Researcher: The target is ferrous iron transport protein A from Propionibacteriaceae, or possibly one domain of it.

Its sequence is: MSARVVPDEFTAETTQAVASFETVGSKIVPLSNLHAGDVGVICRLDEEADESITHRLQLLGFDCGREVCLIRQAPLSGPMVFRVCDAQMCLREAQADMIYVRIPDDAAQVVADAEAIVA

The starting minibinder, 94 residues long, is: GEFEIEFEADPNADGNIIVIRIRGPGGTEIVFLLNEEEDDDEDEEEILYKIIKDIQTLLLILIEEEEDDEESIEEIEEFFEELSEIIFEFLKKK

A model of the two together, with the target as the first chain:
């Protein structure tokens, strides 16, 4: 009479899920990497950048959790126009580099196709 | 529609940050954030040139979007003149 219950190995596997919290569905890139029409959610501002600039960006609406959309960019890596908080904000590429956003990866555009697969 | 422009300099940034607010028809607001790197090799004219070129480039793109609106183009040209004077005065005080 010795029944041993095998430990739940599924608990040990949970750490892999944390490490890959958006492995295919999203990625974090500088805001300057967006293309016209792309939408992202601000994750953080660059801690290595000039704090006076990043603080001003936050006051203008570039704050963690906010949605931002690139409306257009001037040719030859020119200034970029973003929509944030119902306002259009124009940044140089170097300023946009100071802002990190989470964007949908190809999987986000493929999500509609993936739902068709579920059939 | 008509453009209204407002200029704001951050006094704590010692002239390194300029905010320009343009209000368009319908209450839409476009905000430019312009900052200058503190660099020992740059002088006032180079900084002004970079700022003006960036704004010119962006406004030319916006004009192309509204090419059916000749009144907007004239307002943008007046905006260029006002903006250049304001930025020049701001940099001169540095």

What does the site look like?

Modeller: It combines a helical surface, including the target's I53, R56, L60 and Q95, with strands carrying R72, V81, Q88 and C90, and R92 in a loop. The starting binder has no reliable placement on the target. Every structure and outcome here is computed, and none is measured.

Researcher: What happens with T57S and E65R, in the binder's first helix?

Modeller: The candidate ranks about level with the start, which remains the best design so far. Removing a methyl group and reversing a charge leave the placement uncertain, so there are no contacts to interpret.

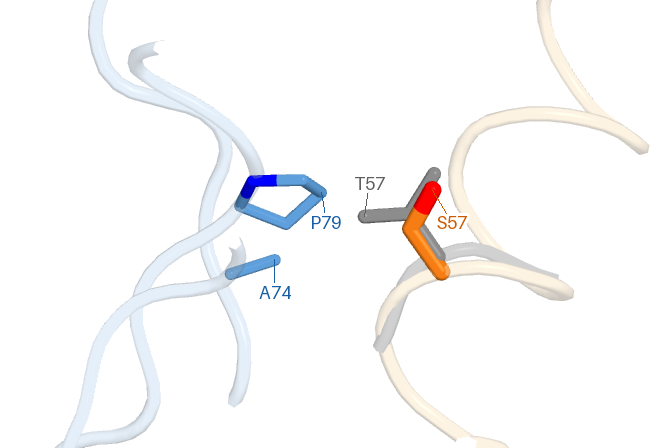
The binder's T57S near the target's A74 and P79, with the old side chain gray, the new one orange and target residues blue. Each close-up shows one of several predicted models, with close polar atoms joined by dashes; the text follows the consensus of the predictions, so the two can differ.

Researcher: And R21D in the second strand, with E29M in the third?

Modeller: That pair scores below the start and is dropped. One replacement reverses a charge and the other removes one, but with neither design reliably docked, the cause is unclear.

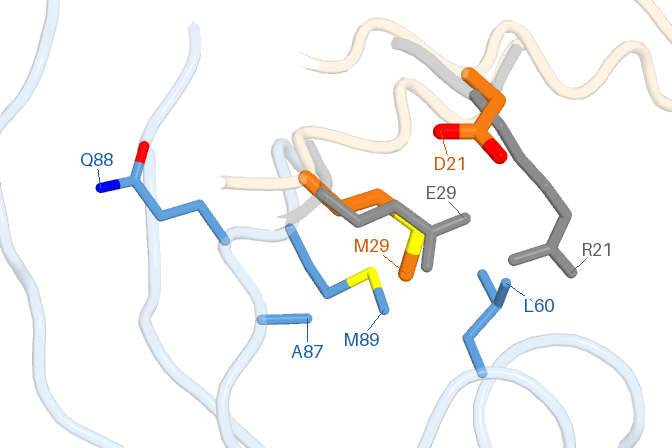
R21D and E29M, with the target's L60, A87, Q88 and M89.

Researcher: What about I17D and L34K, on those same strands?

Modeller: They are predicted to be harmful, so the start stays. The binding position is still unresolved. Trading hydrophobic side chains for charges might unsettle the binder's sheet, though no contacts support that guess.

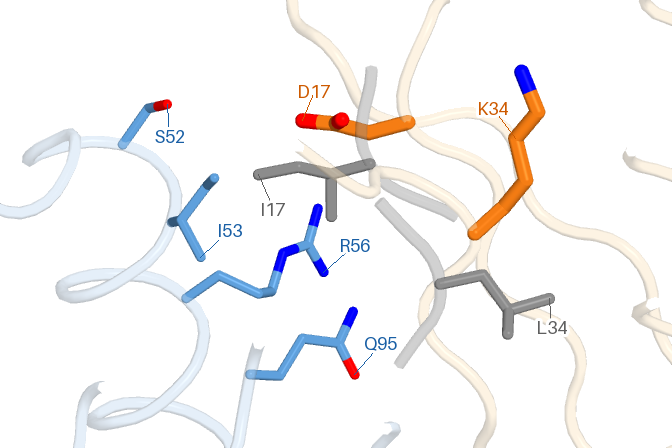
I17D and L34K, with the target's S52, I53, R56 and Q95.

Researcher: How does D54H fare, in the first helix?

Modeller: It ranks lower than the start and is not kept. Histidine removes a negative charge, but without a trustworthy complex I cannot tie that to any target residue.

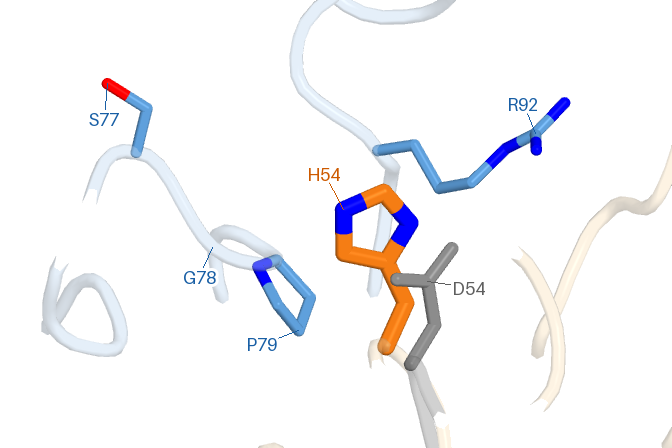
D54H beside the target's P79 and R92.

Researcher: What does E65M do, further along that helix?

Modeller: It scores far above the start and becomes the best design so far. The binder now takes a well-defined position, with M65 resting against the target's Q88. Glutamate gave no such placement, nor did arginine alongside T57S, which suggests this spot favors an uncharged, flexible side chain that is easy to bury.

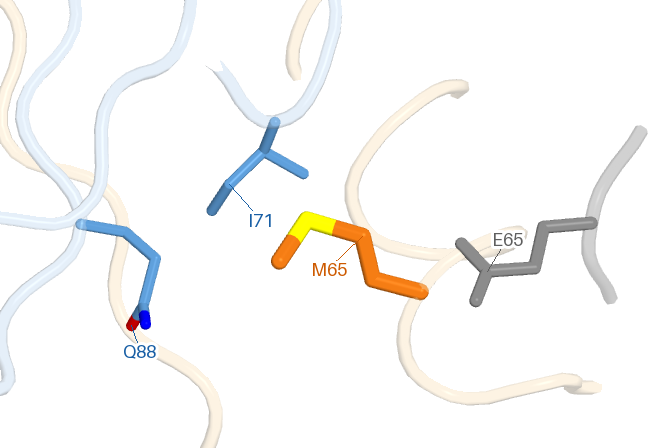
E65M with the target's I71 and Q88, the old binder overlaid on the new pose.

Researcher: With M65 in place, how does N35Y do in the third strand?

Modeller: It is predicted to be very damaging and is set aside. The binder's N35 lies against the target's I53 and hydrogen-bonds to Q95. Tyrosine keeps I53 but bonds to the target's D50 instead, while the binder's L33 also loses its packing with Q95. In this setting, that shift away from Q95 may be the cost.

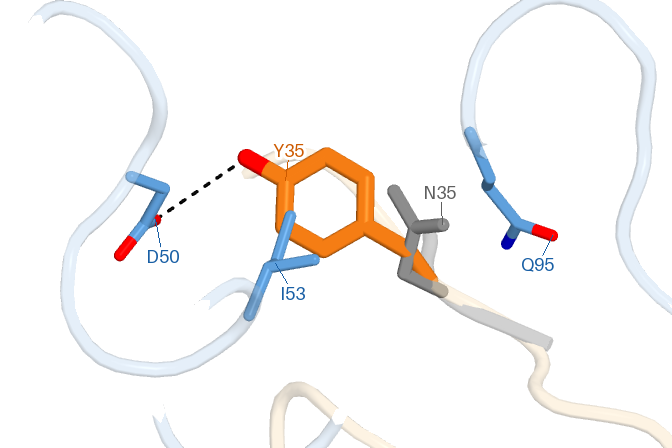
N35Y with the target's D50, I53 and Q95.

Researcher: And I51D with E64Q, both in the first helix?

Modeller: The pair is predicted to be tolerated, with no real gain, so it is not carried forward. The binder's I51 only grazes the target's R92, whereas aspartate forms a salt bridge with it. Meanwhile, E64's salt bridge to the target's R72 becomes a hydrogen bond, and the binder's L33 and N35 let go of Q95. Gains and losses may cancel.

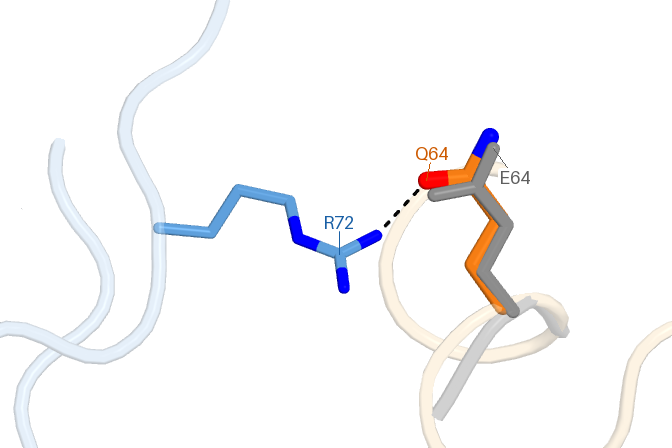
E64Q facing the target's R72.

Researcher: What about L33F, in the third strand?

Modeller: It ranks far lower than the best design so far. The binder's L33 nestles among the target's L57, L60, L91 and Q95, and its backbone pairs with C90. Phenylalanine keeps these and reaches I53 and R56, but hydrogen bonds to Q95 from binder positions 33 and 35 disappear. The ring may be too bulky to seat without displacing its neighbors. Leucine stays.

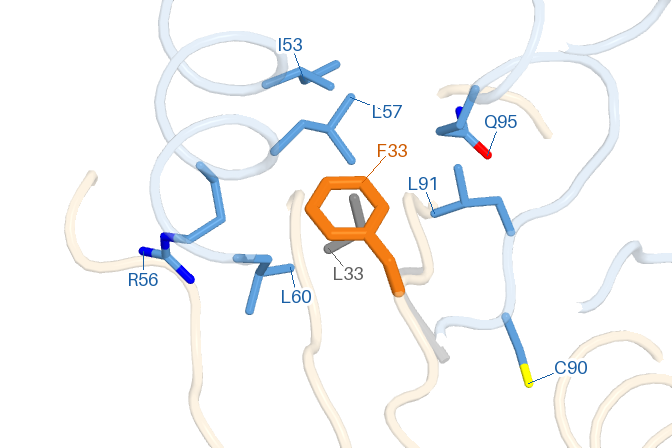
L33F among the target's I53, R56, L57, L60, C90, L91 and Q95.

Researcher: How about L34S next door, with K50Q in the first helix?

Modeller: Together they are predicted to be harmful and are discarded. The binder's L34 brushes the target's R92 and Q95, and serine brushes only R92. Glutamine gives up K50's faint touch on R92, and the binder's N35 leaves the target's I53. These small losses may add up, but neither replacement can be blamed separately.

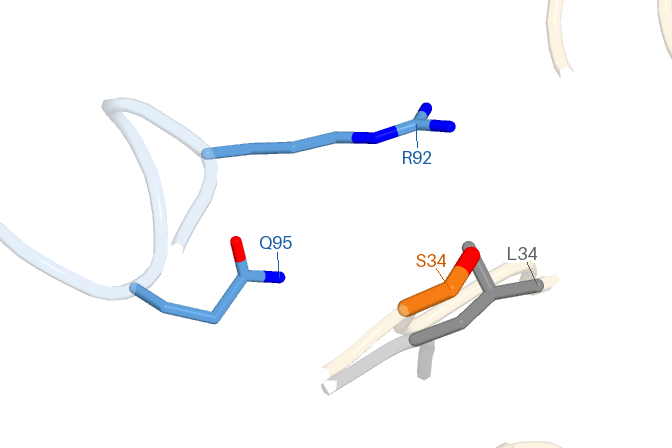
L34S near the target's R92 and Q95.

Researcher: What of I51V and L58I, in the first helix?

Modeller: That candidate scores far below the best design so far. Position 51 stays marginal to the target's R92. The binder's L58 meets C90, and isoleucine adds P79 and V81, yet the binder's L33 loses its backbone pairing with C90 and F32 parts from R92. Extra side-chain contact apparently cannot make up for disturbed strand pairing.

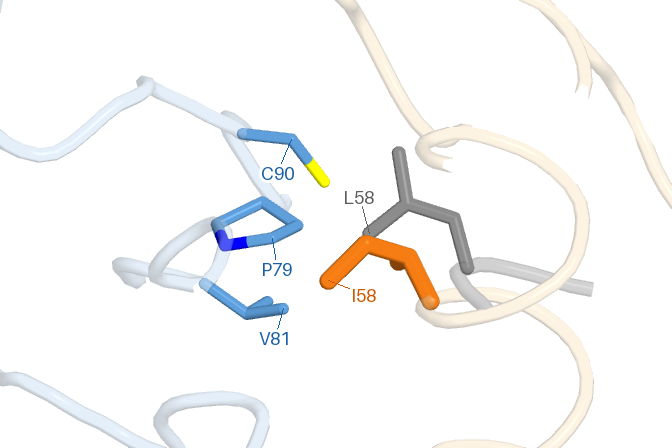
L58I with the target's P79, V81 and C90.

Researcher: And I17V, in the second strand?

Modeller: It is predicted to be strongly harmful, so isoleucine stays. The binder's I17 covers the target's S52 and I53, while valine meets I53 and R56. The shorter side chain may fit this helix less well, though so modest a shift hardly explains the size of the drop.

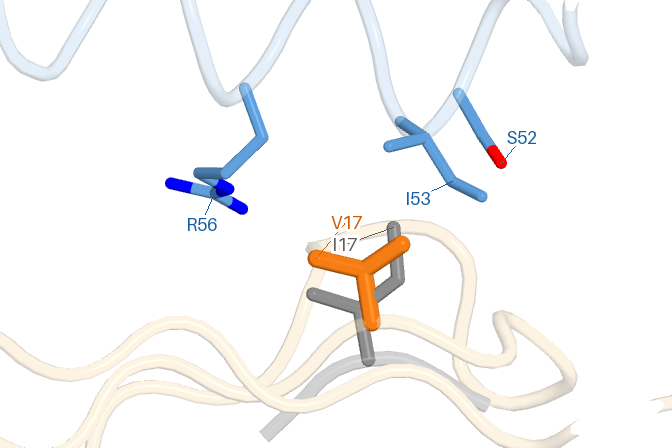
I17V against the target's S52, I53 and R56.

Researcher: What happens with F32W in the third strand and D54N in the first helix?

Modeller: The pair ranks lower and is left behind. The binder's F32 leans on the target's C90 and R92, but tryptophan retains only C90. Asparagine keeps D54's contact with P79 but, lacking a charge, forfeits the salt bridge to R92. Both loosen the hold on that arginine, a plausible shared cause.

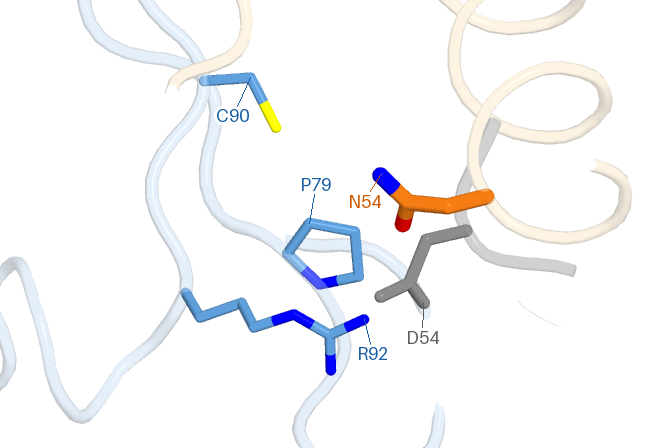
D54N with the target's P79, C90 and R92.

Researcher: How does I61T do, in the first helix?

Modeller: It scores far below the best design so far. The binder's I61 sits against the target's R72 and V81, and with threonine the complex can no longer be placed reliably. A smaller, polar side chain probably covers valine and the arginine's aliphatic stem poorly.

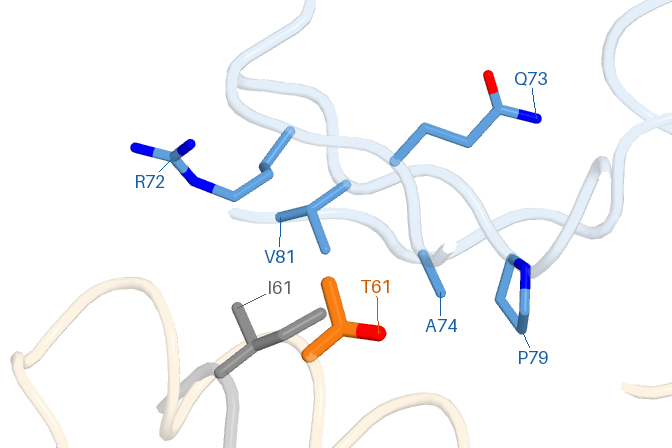
I61T with the target's R72, A74, P79 and V81.

Researcher: What about V19I in the second strand, together with N35Y?

Modeller: The combination is predicted to be advantageous and becomes the best design so far, retaining M65. The binder's V19 only skims the target's R56, whereas isoleucine settles against it. Tyrosine gives up N35's hydrogen bond to Q95 but lies across I53, Q95 and M98. The binder's I17 gains R56, F32 gains P79, and L33 trades L57 and Q95 for I53.

Researcher: How does that square with N35Y on its own?

Modeller: There the ring turns toward the target's D50. I infer that I19 helps the sheet sit in a way that accommodates it. V19I is not tested alone, so the gain belongs to the pair.

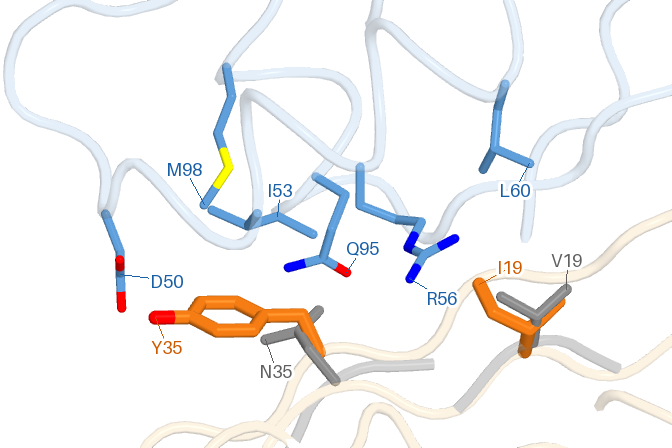
V19I and N35Y with the target's D50, I53, R56, L60, Q95 and M98.

Researcher: From that design, what do T28R and E29N do in the third strand?

Modeller: They rank far lower and are dropped. The binder's T28 and E29 make only glancing contact with the target's Q88, yet replacing them leaves the docking uncertain. Those contacts do not explain it. A less negative binder might suit this arginine-rich site poorly.

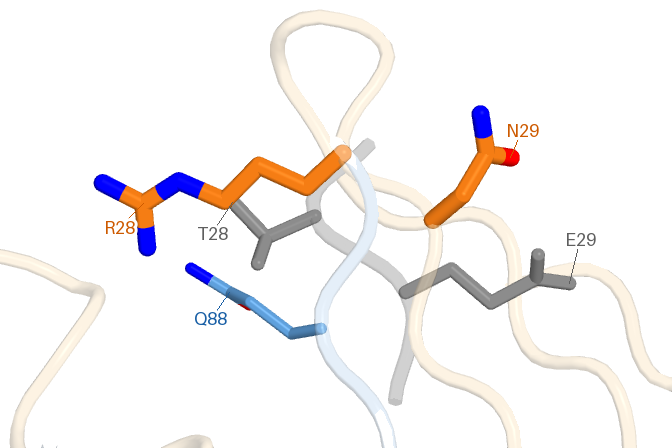
T28R and E29N near the target's Q88.

Researcher: And D14K, in a binder loop?

Modeller: It is predicted to be highly damaging, so aspartate stays. The binder's D14 has no consistent target partner, and lysine just reaches the target's D50. Elsewhere, the binder's F32 loses P79, L33 loses I53 and Y35 loses M98. The charge reversal seems to act indirectly, shifting how the sheet sits.

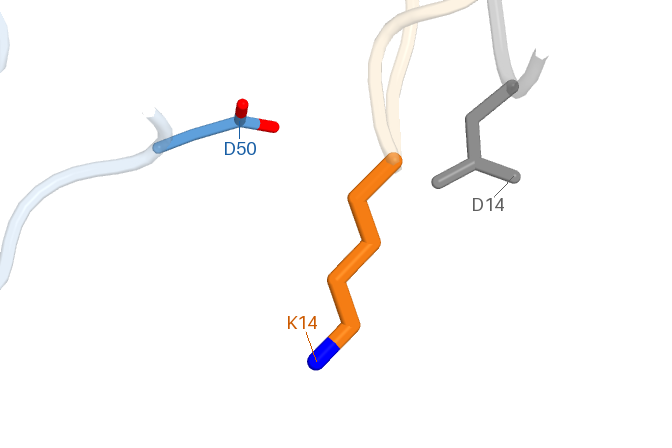
D14K near the target's D50, the old binder overlaid on the new pose.

Researcher: How about I17L in the second strand, with K50D in the first helix?

Modeller: That candidate scores far below the best design so far. The binder's I17 spans the target's S52, I53 and R56, but leucine holds only R56, and Y35 slips off Q95 and M98. Position 50 stays on the fringe of R92. Together with the valine result, this hints that isoleucine's shape matters, though K50D may contribute.

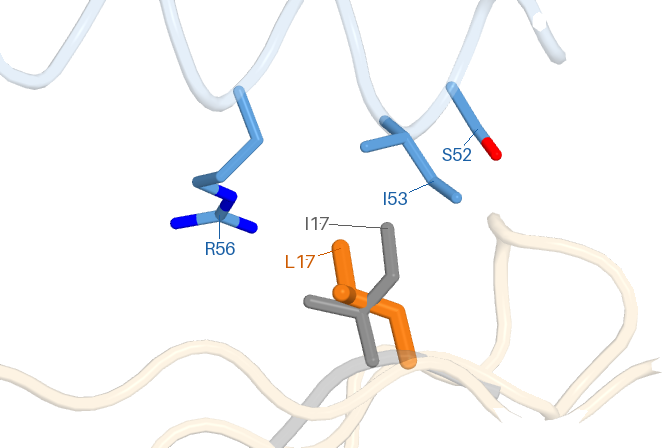
I17L with the target's S52, I53 and R56.

Researcher: What does I86K do, in the second helix?

Modeller: It ranks far lower and is not kept. The binder's I86 makes no lasting contact with the target, yet with lysine the complex loses its defined arrangement. The charge may disrupt the binder's own hydrophobic core.

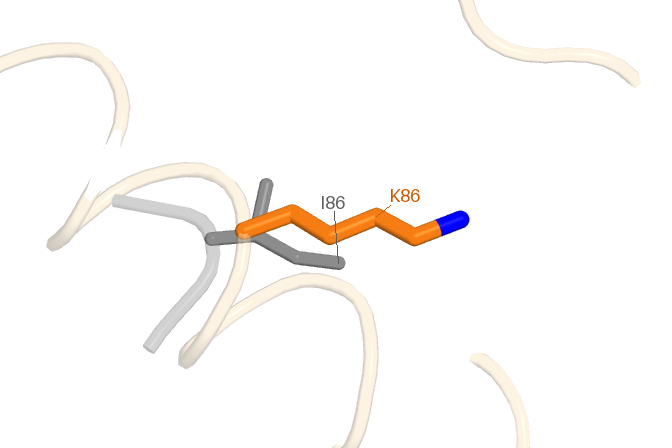
I86K, with no target residue close enough to be drawn.

Researcher: And F32I, in the third strand?

Modeller: It is predicted to be severely harmful, so phenylalanine stays. The binder's F32 lies against the target's P79, C90 and R92, and isoleucine leaves no dependable placement. Since tryptophan also falls short, albeit alongside D54N, a flat ring of phenylalanine's size seems to fit best.

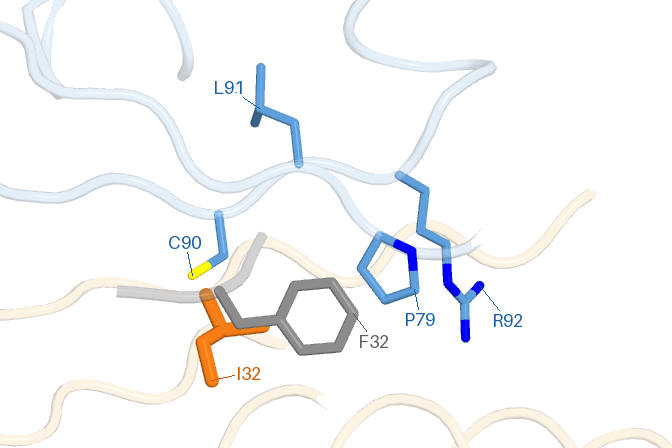
F32I with the target's P79, C90, L91 and R92.

Researcher: Which design is best overall?

Modeller: The one carrying E65M, V19I and N35Y. It ranks far above the start and has a confidently predicted interface.

Its sequence is: GEFEIEFEADPNADGNIIIIRIRGPGGTEIVFLLYEEEDDDEDEEEILYKIIKDIQTLLLILIEMEEDDEESIEEIEEFFEELSEIIFEFLKKK

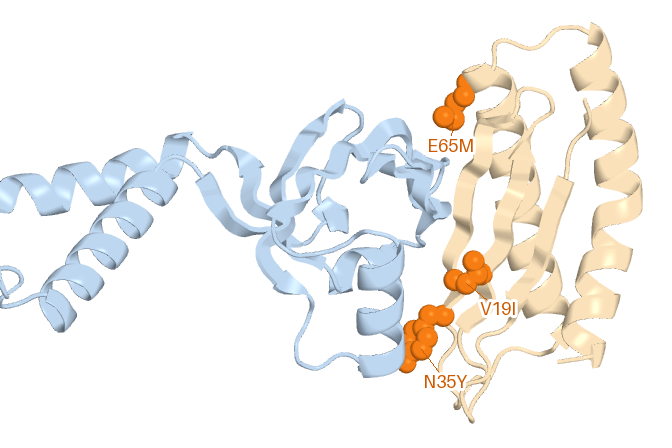
The whole final complex, target pale blue and binder pale orange, with side chains that differ from the start as orange spheres.

Researcher: So what does this target want from a binder?

Modeller: The predictions favor a strand that pairs with the target's own, the binder's V31 and L33 forming backbone hydrogen bonds around the target's Q88 and C90. Beside that pairing, they favor closely fitted hydrophobic side chains: phenylalanine at binder position 32, leucine at 33, and isoleucine at 17 against the target's S52, I53 and R56. Tyrosine at 35 is favored when accompanied by isoleucine at 19.

On the binder's first helix, the preferred design sets L58 against the target's C90, I61 against R72 and V81, and M65 against Q88. Acidic side chains meet the target's arginines: D10 with R56, E36 and D54 with R92, and E64 with R72, although that last bridge is lost without penalty when I51D is present.

The predictions argue against resizing 17, 32 or 33, making 61 polar, returning a charge to 65, or putting lysine at 14 or 86, even though those positions have no regular target contact. Added contacts appear to help only when the strand pairing and the fit around it survive.